# Fitting a minibinder to an ABM domain-containing protein

The surface covered by this 94-residue minibinder was a helical stretch and the neighbouring strands of an ABM domain-containing protein from the FCB group. It mixed alanines and larger hydrophobic residues with amides and charged side chains. All structures and binding outcomes here were computed rather than measured.

Target sequence: MAYLRTTVARWDMDLFSPEAEEIFRRIGTEGVQVFRRQPGFVRYRLMRADASTTVAVAEWESEALGLAGAQNFRAWLGESGIMDHLTLETRAGDLVAAS

Starting binder: MKTLKKQIKKTEKLIKEETDPEELKFLKRYLKALKEFLKVLKKQKEKYEKGEKIDEKEIVEALKKIEEVEEKDGKGMKHNLVFPFNFSEIFEDD

Predicted structure:
Amino acid sequence: MAYLRTTVARWDMDLFSPEAEEIFRRIGTEGVQVFRRQPGFVRYRLMRADASTTVAVAEWESEALGLAGAQNFRAWLGESGIMDHLTLETRAGDLVAAS
Amino acid sequence: MKTLKKQIKKTEKLIKEETDPEELKFLKRYLKALKEFLKVLKKQKEKYEKGEKIDEKEIVEALKKIEEVEEKDGKGMKHNLVFPFNFSEIFEDD
């Protein structure tokens, strides 16, 4: 059963700032490679919802693979220093409808 | 299980060194979740070695508990302790 993780992050900076743009560039290059190496990874989308909030959606082939993959991505967020600027709240579940 | 055992030892060292009560509370809860996860992984490895079917759901539930501690109890804490994990490590010889 496909598995979907939605993560809201609240940031300590203005997400329209040059600092945030560099972080988004690092996520879109280094971070995406972390996802691509993970078994069961399907898709990742990162949205800037407002000046202090992002929402990410990641799709995985299974819950087990999704939990492990998310752990590895969060480990990268920690190693990269990006985690120091945000807090995360995750909701996840089975993908029950899609187009 | 090398990465998880390493994280447990790291967390134990931090507990010995930490003096902030809120950090200690988080570290102790985190250590408890890590040790429970290790216990579950060892149980499933033993089942696998005996030719028994592993219970993936039990592994998932233990890993969910670690994620909960990281997000809820770790919020605002100075230690960022999230560790990488690969399911293949369950079946490696120690």

The binder's third helix ran from target Glu63, Ala64 and Leu67 towards Arg5, Arg74 and Thr90. The following loop met target Gln71, Asn72, Arg74, Ala75 and Met83, and the fourth helix touched Ala64 and Ala68. Each step made two substitutions in the parent sequence, meaning the best design up to that point.

## The third helix and the loop after it

Step 1, Glu67Tyr/Glu71Trp, gave a far poorer predicted binder than the parent sequence. Binder Glu67 had formed salt bridges with target Arg5 and Arg74, while Glu71 hydrogen-bonded to target Thr90. The variant could not be placed reliably, plausibly because bulky neutral rings suited this polar patch poorly.

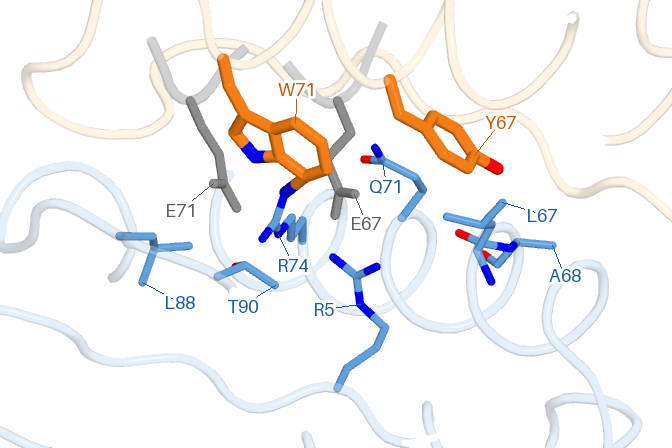
Glu67Tyr/Glu71Trp, with old side chains in gray, new ones in orange and target residues, including Arg5, Arg74 and Thr90, in blue. The close-ups each come from a single predicted structure, whose polar contacts are dashed; some don't hold up in repeat predictions, and the text doesn't count them.

With Phe83Tyr/Phe85Trp in step 2, the binder was predicted to grip the target less well. The phenylalanines had hydrogen-bonded through their backbones to target Gln71 and Asn72, respectively. Larger side chains may have disturbed the loop, although no dependable model of the complex emerged to show it.

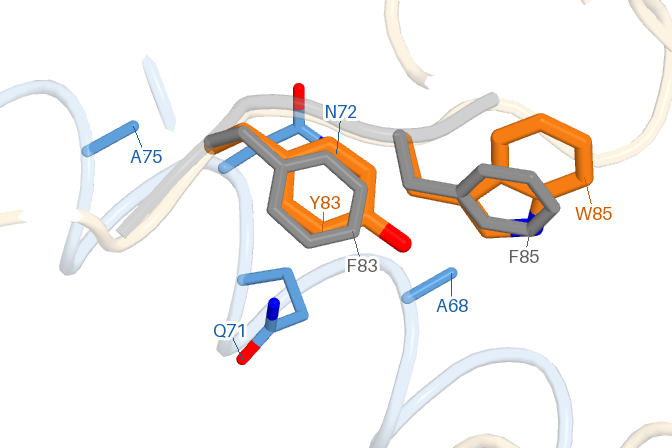
Phe83Tyr/Phe85Trp beside target Ala68, Gln71, Asn72 and Ala75.

Introducing Lys64Glu/Glu70Phe in step 3 sharply lowered predicted binding. Binder Lys64 had paired with target Glu63, and binder Glu70 with target Arg74 and Gln71. The new arrangement was uncertain, but the swaps removed those charge pairs and probably set one carboxylate against another.

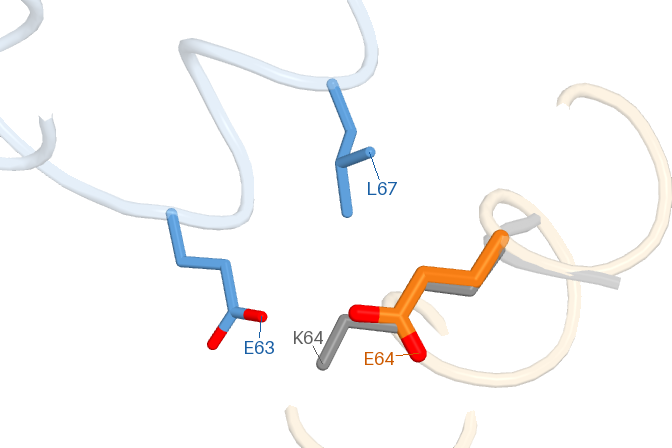
Lys64Glu beside target Glu63 and Leu67.

In step 4, variant Leu63Gln/Glu70Asp was modelled as a badly compromised binder. Binder Leu63 had rested against target Leu67, a hydrophobic contact that glutamine would imitate poorly, and aspartate may have been too short to reach target Gln71 and Arg74. Without a trustworthy bound structure, both explanations remained guesses.

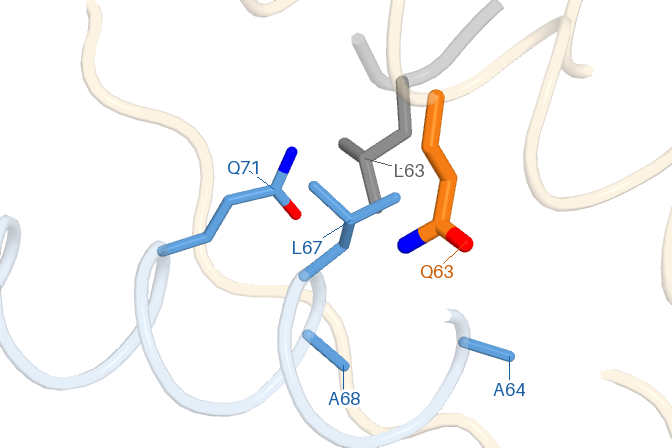
Leu63Gln near target Ala64, Leu67, Ala68 and Gln71.

Step 5 put Val60Arg/Lys64His in the binder, and the prediction was much poorer. Binder Val60 had nestled among target Glu63, Ala64 and Leu67. The variant's position was unresolved; arginine may have crowded that spot, and a mostly neutral histidine would hardly replace lysine's salt bridge to target Glu63.

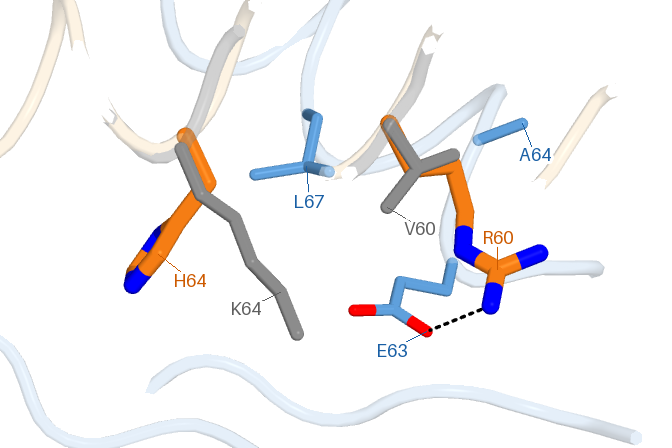
Val60Arg/Lys64His facing target Glu63, Ala64 and Leu67.

With Glu67Arg/Asn80Gln in step 6, the computed grip was far weaker. Binder Asn80 had touched target Met83, while binder Glu67 had engaged target Arg5 and Arg74. Repulsion between arginines was a reasonable suspect, though the new contacts could not be established and neither substitution was tested alone.

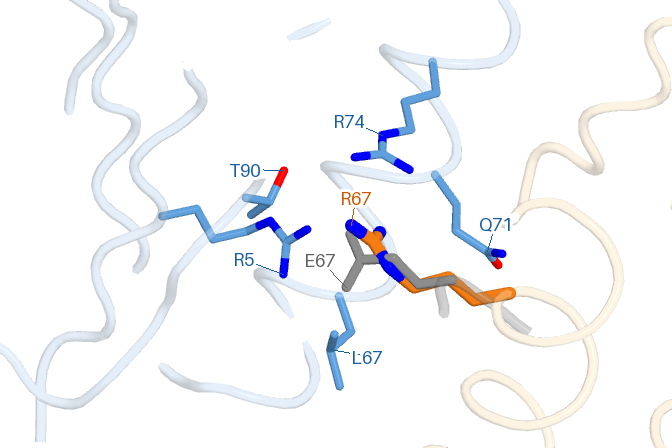
Glu67Arg near target Arg5, Gln71, Arg74 and Thr90.

Introducing Glu70Gln/Val82Thr in step 7 raised predicted binding, and this variant became the parent sequence. Binder Gln70 kept the hydrogen bond to target Gln71 but gave up the salt bridge to Arg74. Binder Thr82 lay against target Arg74, as valine had, and also reached Ala75.

Nearby, binder Asn80 gained a hydrogen bond to target Asp84, and binder Phe85 settled against target Ala68. Binder Phe83 traded its backbone hydrogen bond to target Gln71 for packing, while binder Glu67 stopped packing against target Arg74. The loop may have become better seated, but neither substitution could take the credit alone.

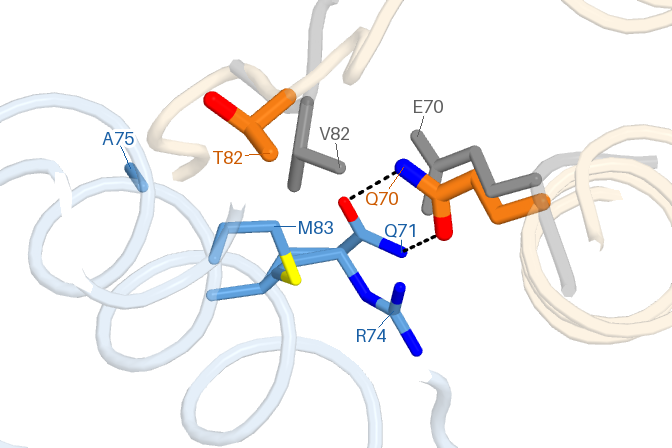
Glu70Gln/Val82Thr with target Gln71, Arg74, Ala75 and Met83.

Variant Glu67Val/Glu71Gln, step 8, behaved in the prediction as a severely compromised binder. In the parent sequence, Glu67 paired with target Arg5, while Glu71 paired with target Arg74 and hydrogen-bonded to Thr90. No convincing binding geometry remained. As in step 1, both acids had gone, suggesting that this patch needed negative charge.

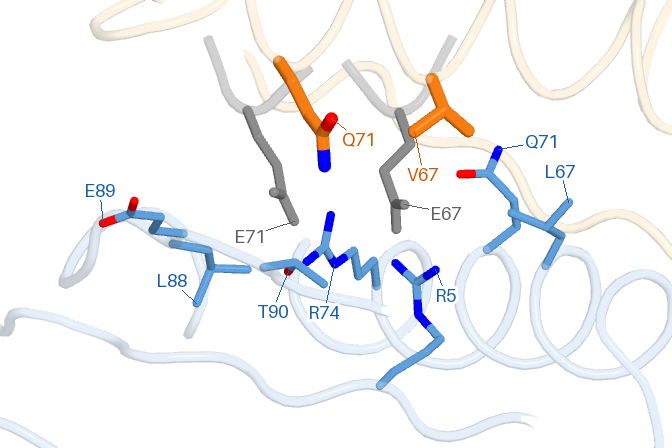
Glu67Val/Glu71Gln near target Arg5, Arg74, Leu88 and Thr90.

## Around target Met83 and Glu63

Step 9, Phe37Leu/Asn80Lys, gave a better predicted binder, and both substitutions were carried forward. Binder position 37, in the second helix, had no lasting target contact before or after. Binder Lys80 still leaned on target Met83 but lost asparagine's hydrogen bonds to the Met83 backbone and Asp84. Lysine might have suited the nearby acidic Asp84, yet no salt bridge appeared, and the contacts did not explain the gain.

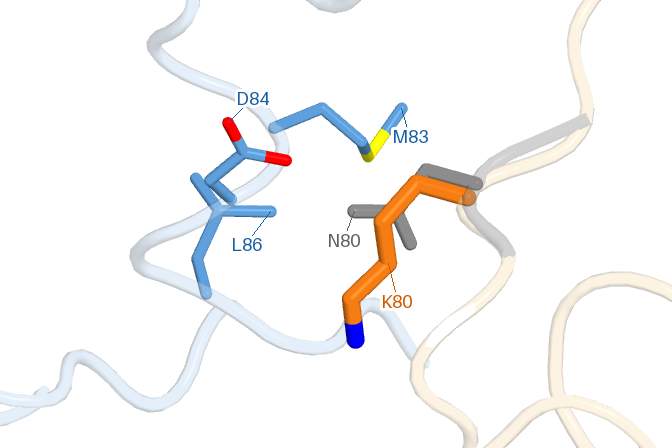
Asn80Lys beside target Met83, Asp84 and Leu86.

With Val60Asp/Lys75Leu in step 10, the binder was expected to hold the target far more weakly. Binder Asp60 still touched target Ala64 and Leu67 but brought a negative charge close to Glu63. Binder position 75 touched target Thr87 as either residue, and binder Lys64 gained packing against target Glu63. Repulsion, with the cost of putting a carboxylate on a hydrophobic surface, seemed the likeliest cause.

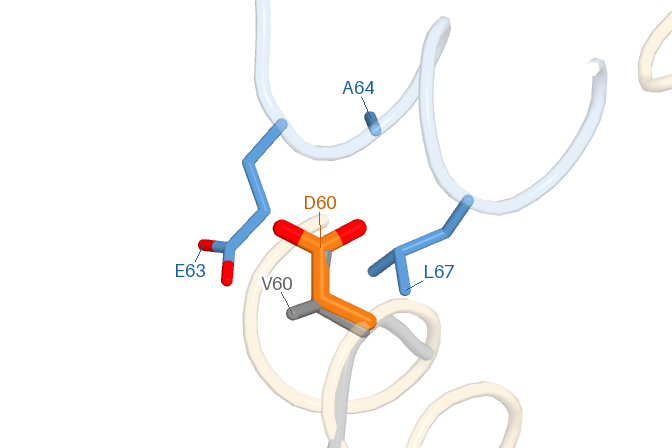
Val60Asp facing target Glu63, Ala64 and Leu67.

## The loop's end and positions outside the interface

Introducing Phe85Tyr/Phe91Tyr in step 11 lowered predicted binding. Binder Tyr85 kept phenylalanine's contact with target Ala68 and its backbone hydrogen bond to Asn72, while binder position 91 made no persistent contact either way. These unchanged contacts offered no explanation.

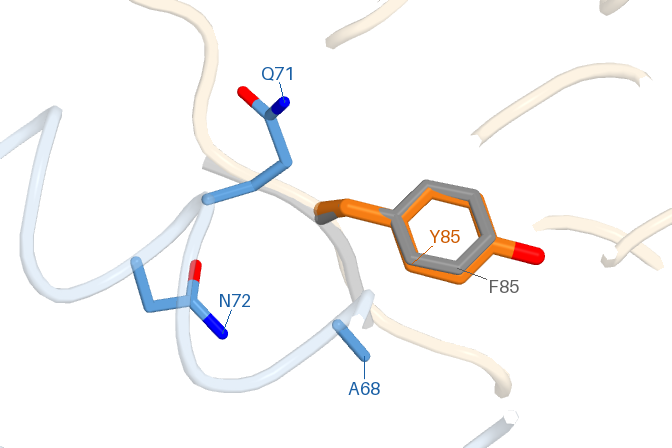
Phe85Tyr beside target Ala68, Gln71 and Asn72.

In step 12, variant Glu49Lys/Glu89Asp was modelled as roughly equivalent to the parent sequence, which was retained. These positions, in the binder's second and fourth helices, did not consistently reach the target before or after, which probably explained why even a charge reversal was tolerated.

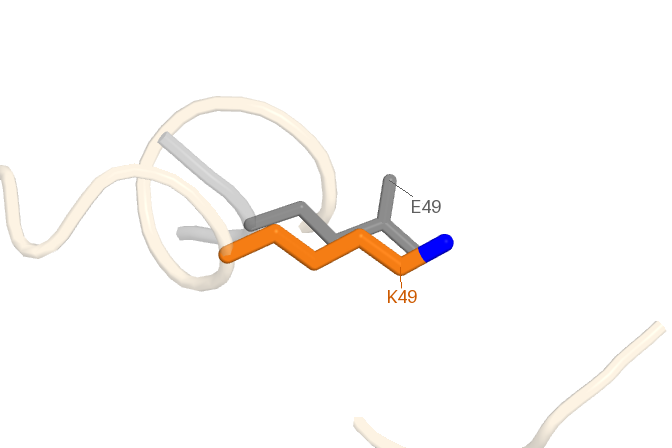
Glu49Lys, with no target residue close enough to draw.

Step 13, Lys65Asn/Phe85Tyr, produced a poorer predicted binder. Position 65 lay in the binder's third helix, but neither residue there engaged the target steadily. Binder Tyr85 again preserved the contacts with target Ala68 and Asn72, although its presence in another decline made it suspect.

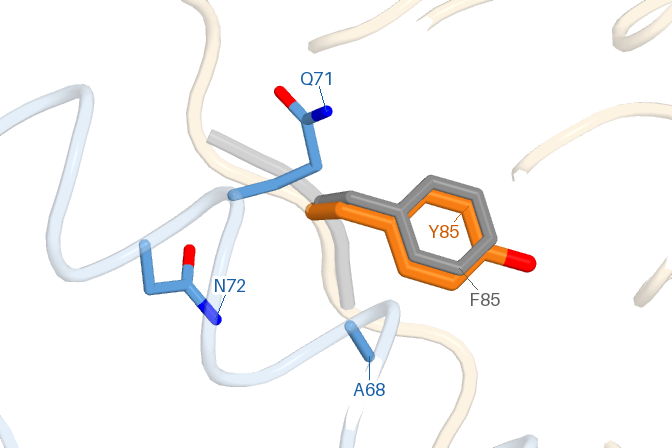
Phe85Tyr with target Ala68, Gln71 and Asn72 around it.

With Phe85Tyr/Asp93Lys in step 14, the modelled grip was weaker. Position 93, in the binder's tail, had no regular target partner with either charge, and binder Tyr85 met target Ala68 and Asn72 just as phenylalanine had. The shared tyrosine looked increasingly responsible.

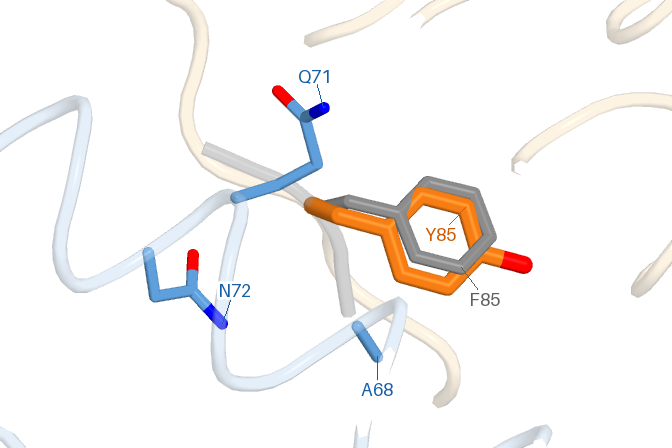
Phe85Tyr near target Ala68, Gln71 and Asn72.

Introducing Lys32Glu/Glu89Asp in step 15 left predicted binding about the same, and the parent sequence stayed. Neither the old nor the new residues held a target contact, so this resembled step 12, with another tolerated charge reversal in the binder's second helix.

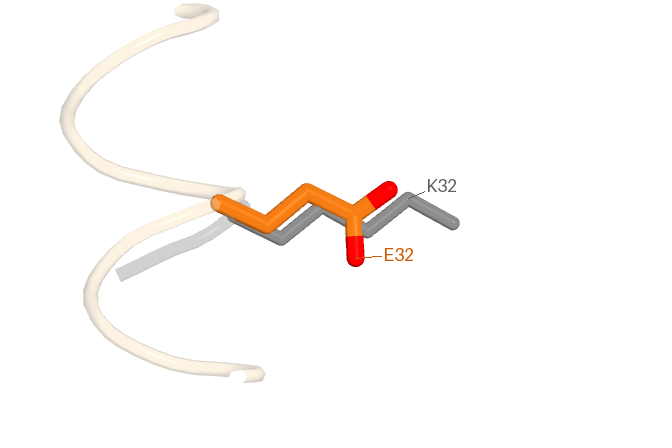
Lys32Glu, with no target residue near enough to be shown.

Variant Glu46Lys/Phe85Tyr, step 16, came out of the prediction as a compromised binder. Binder position 46, in the second helix, had no stable target contact as either residue, and binder Tyr85 retained those with target Ala68 and Asn72. Tyrosine had now fared worse alongside four different substitutions, suggesting a cost from its hydroxyl, perhaps partial burial without a hydrogen-bond partner.

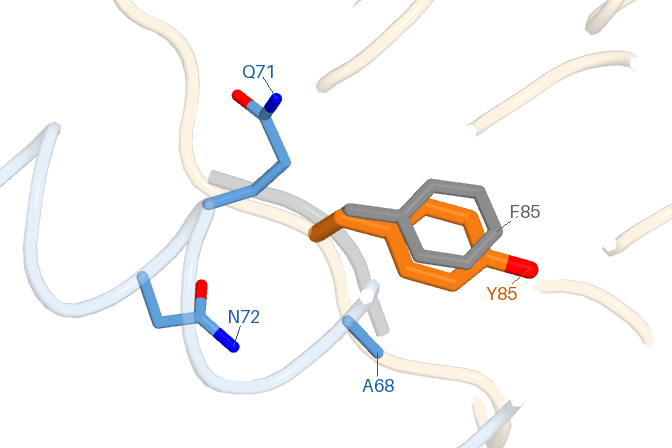
Phe85Tyr alongside target Ala68, Gln71 and Asn72.

## The whole interface

The best design came from step 9 and carried Phe37Leu/Glu70Gln/Asn80Lys/Val82Thr. It was predicted to bind far better than the starting binder, with a confidently modelled interface.

Final binder: MKTLKKQIKKTEKLIKEETDPEELKFLKRYLKALKELLKVLKKQKEKYEKGEKIDEKEIVEALKKIEEVQEKDGKGMKHKLTFPFNFSEIFEDD

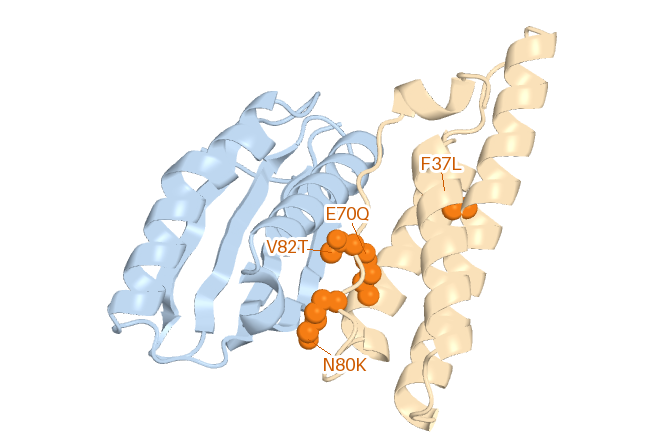
The final complex, with the target in pale blue, the binder in pale orange and side chains that differ from the start as orange spheres.

The predictions favored a third helix with hydrophobic Val60 and Leu63 against target Leu67, a positive Lys64 opposite target Glu63, and acidic Glu67 and Glu71 facing target Arg5, Arg74 and Thr90. They also favored a neutral amide at binder position 70, bonded to target Gln71, together with a small polar Thr82, and binder Lys80 against target Met83 together with Leu37. Both preferences were established only as pairs.

The rings of binder Phe83, Pro84, Phe85 and Phe87 covered target Gln71 and the alanine-rich helical face, with phenylalanine apparently preferred over tyrosine or tryptophan at position 85. The predictions argued against removing the acids at binder positions 67 and 71, charging position 60, making position 63 polar or losing the positive charge at 64. Variants with phenylalanine or aspartate at 70 also fared badly, though every such change came with a second substitution.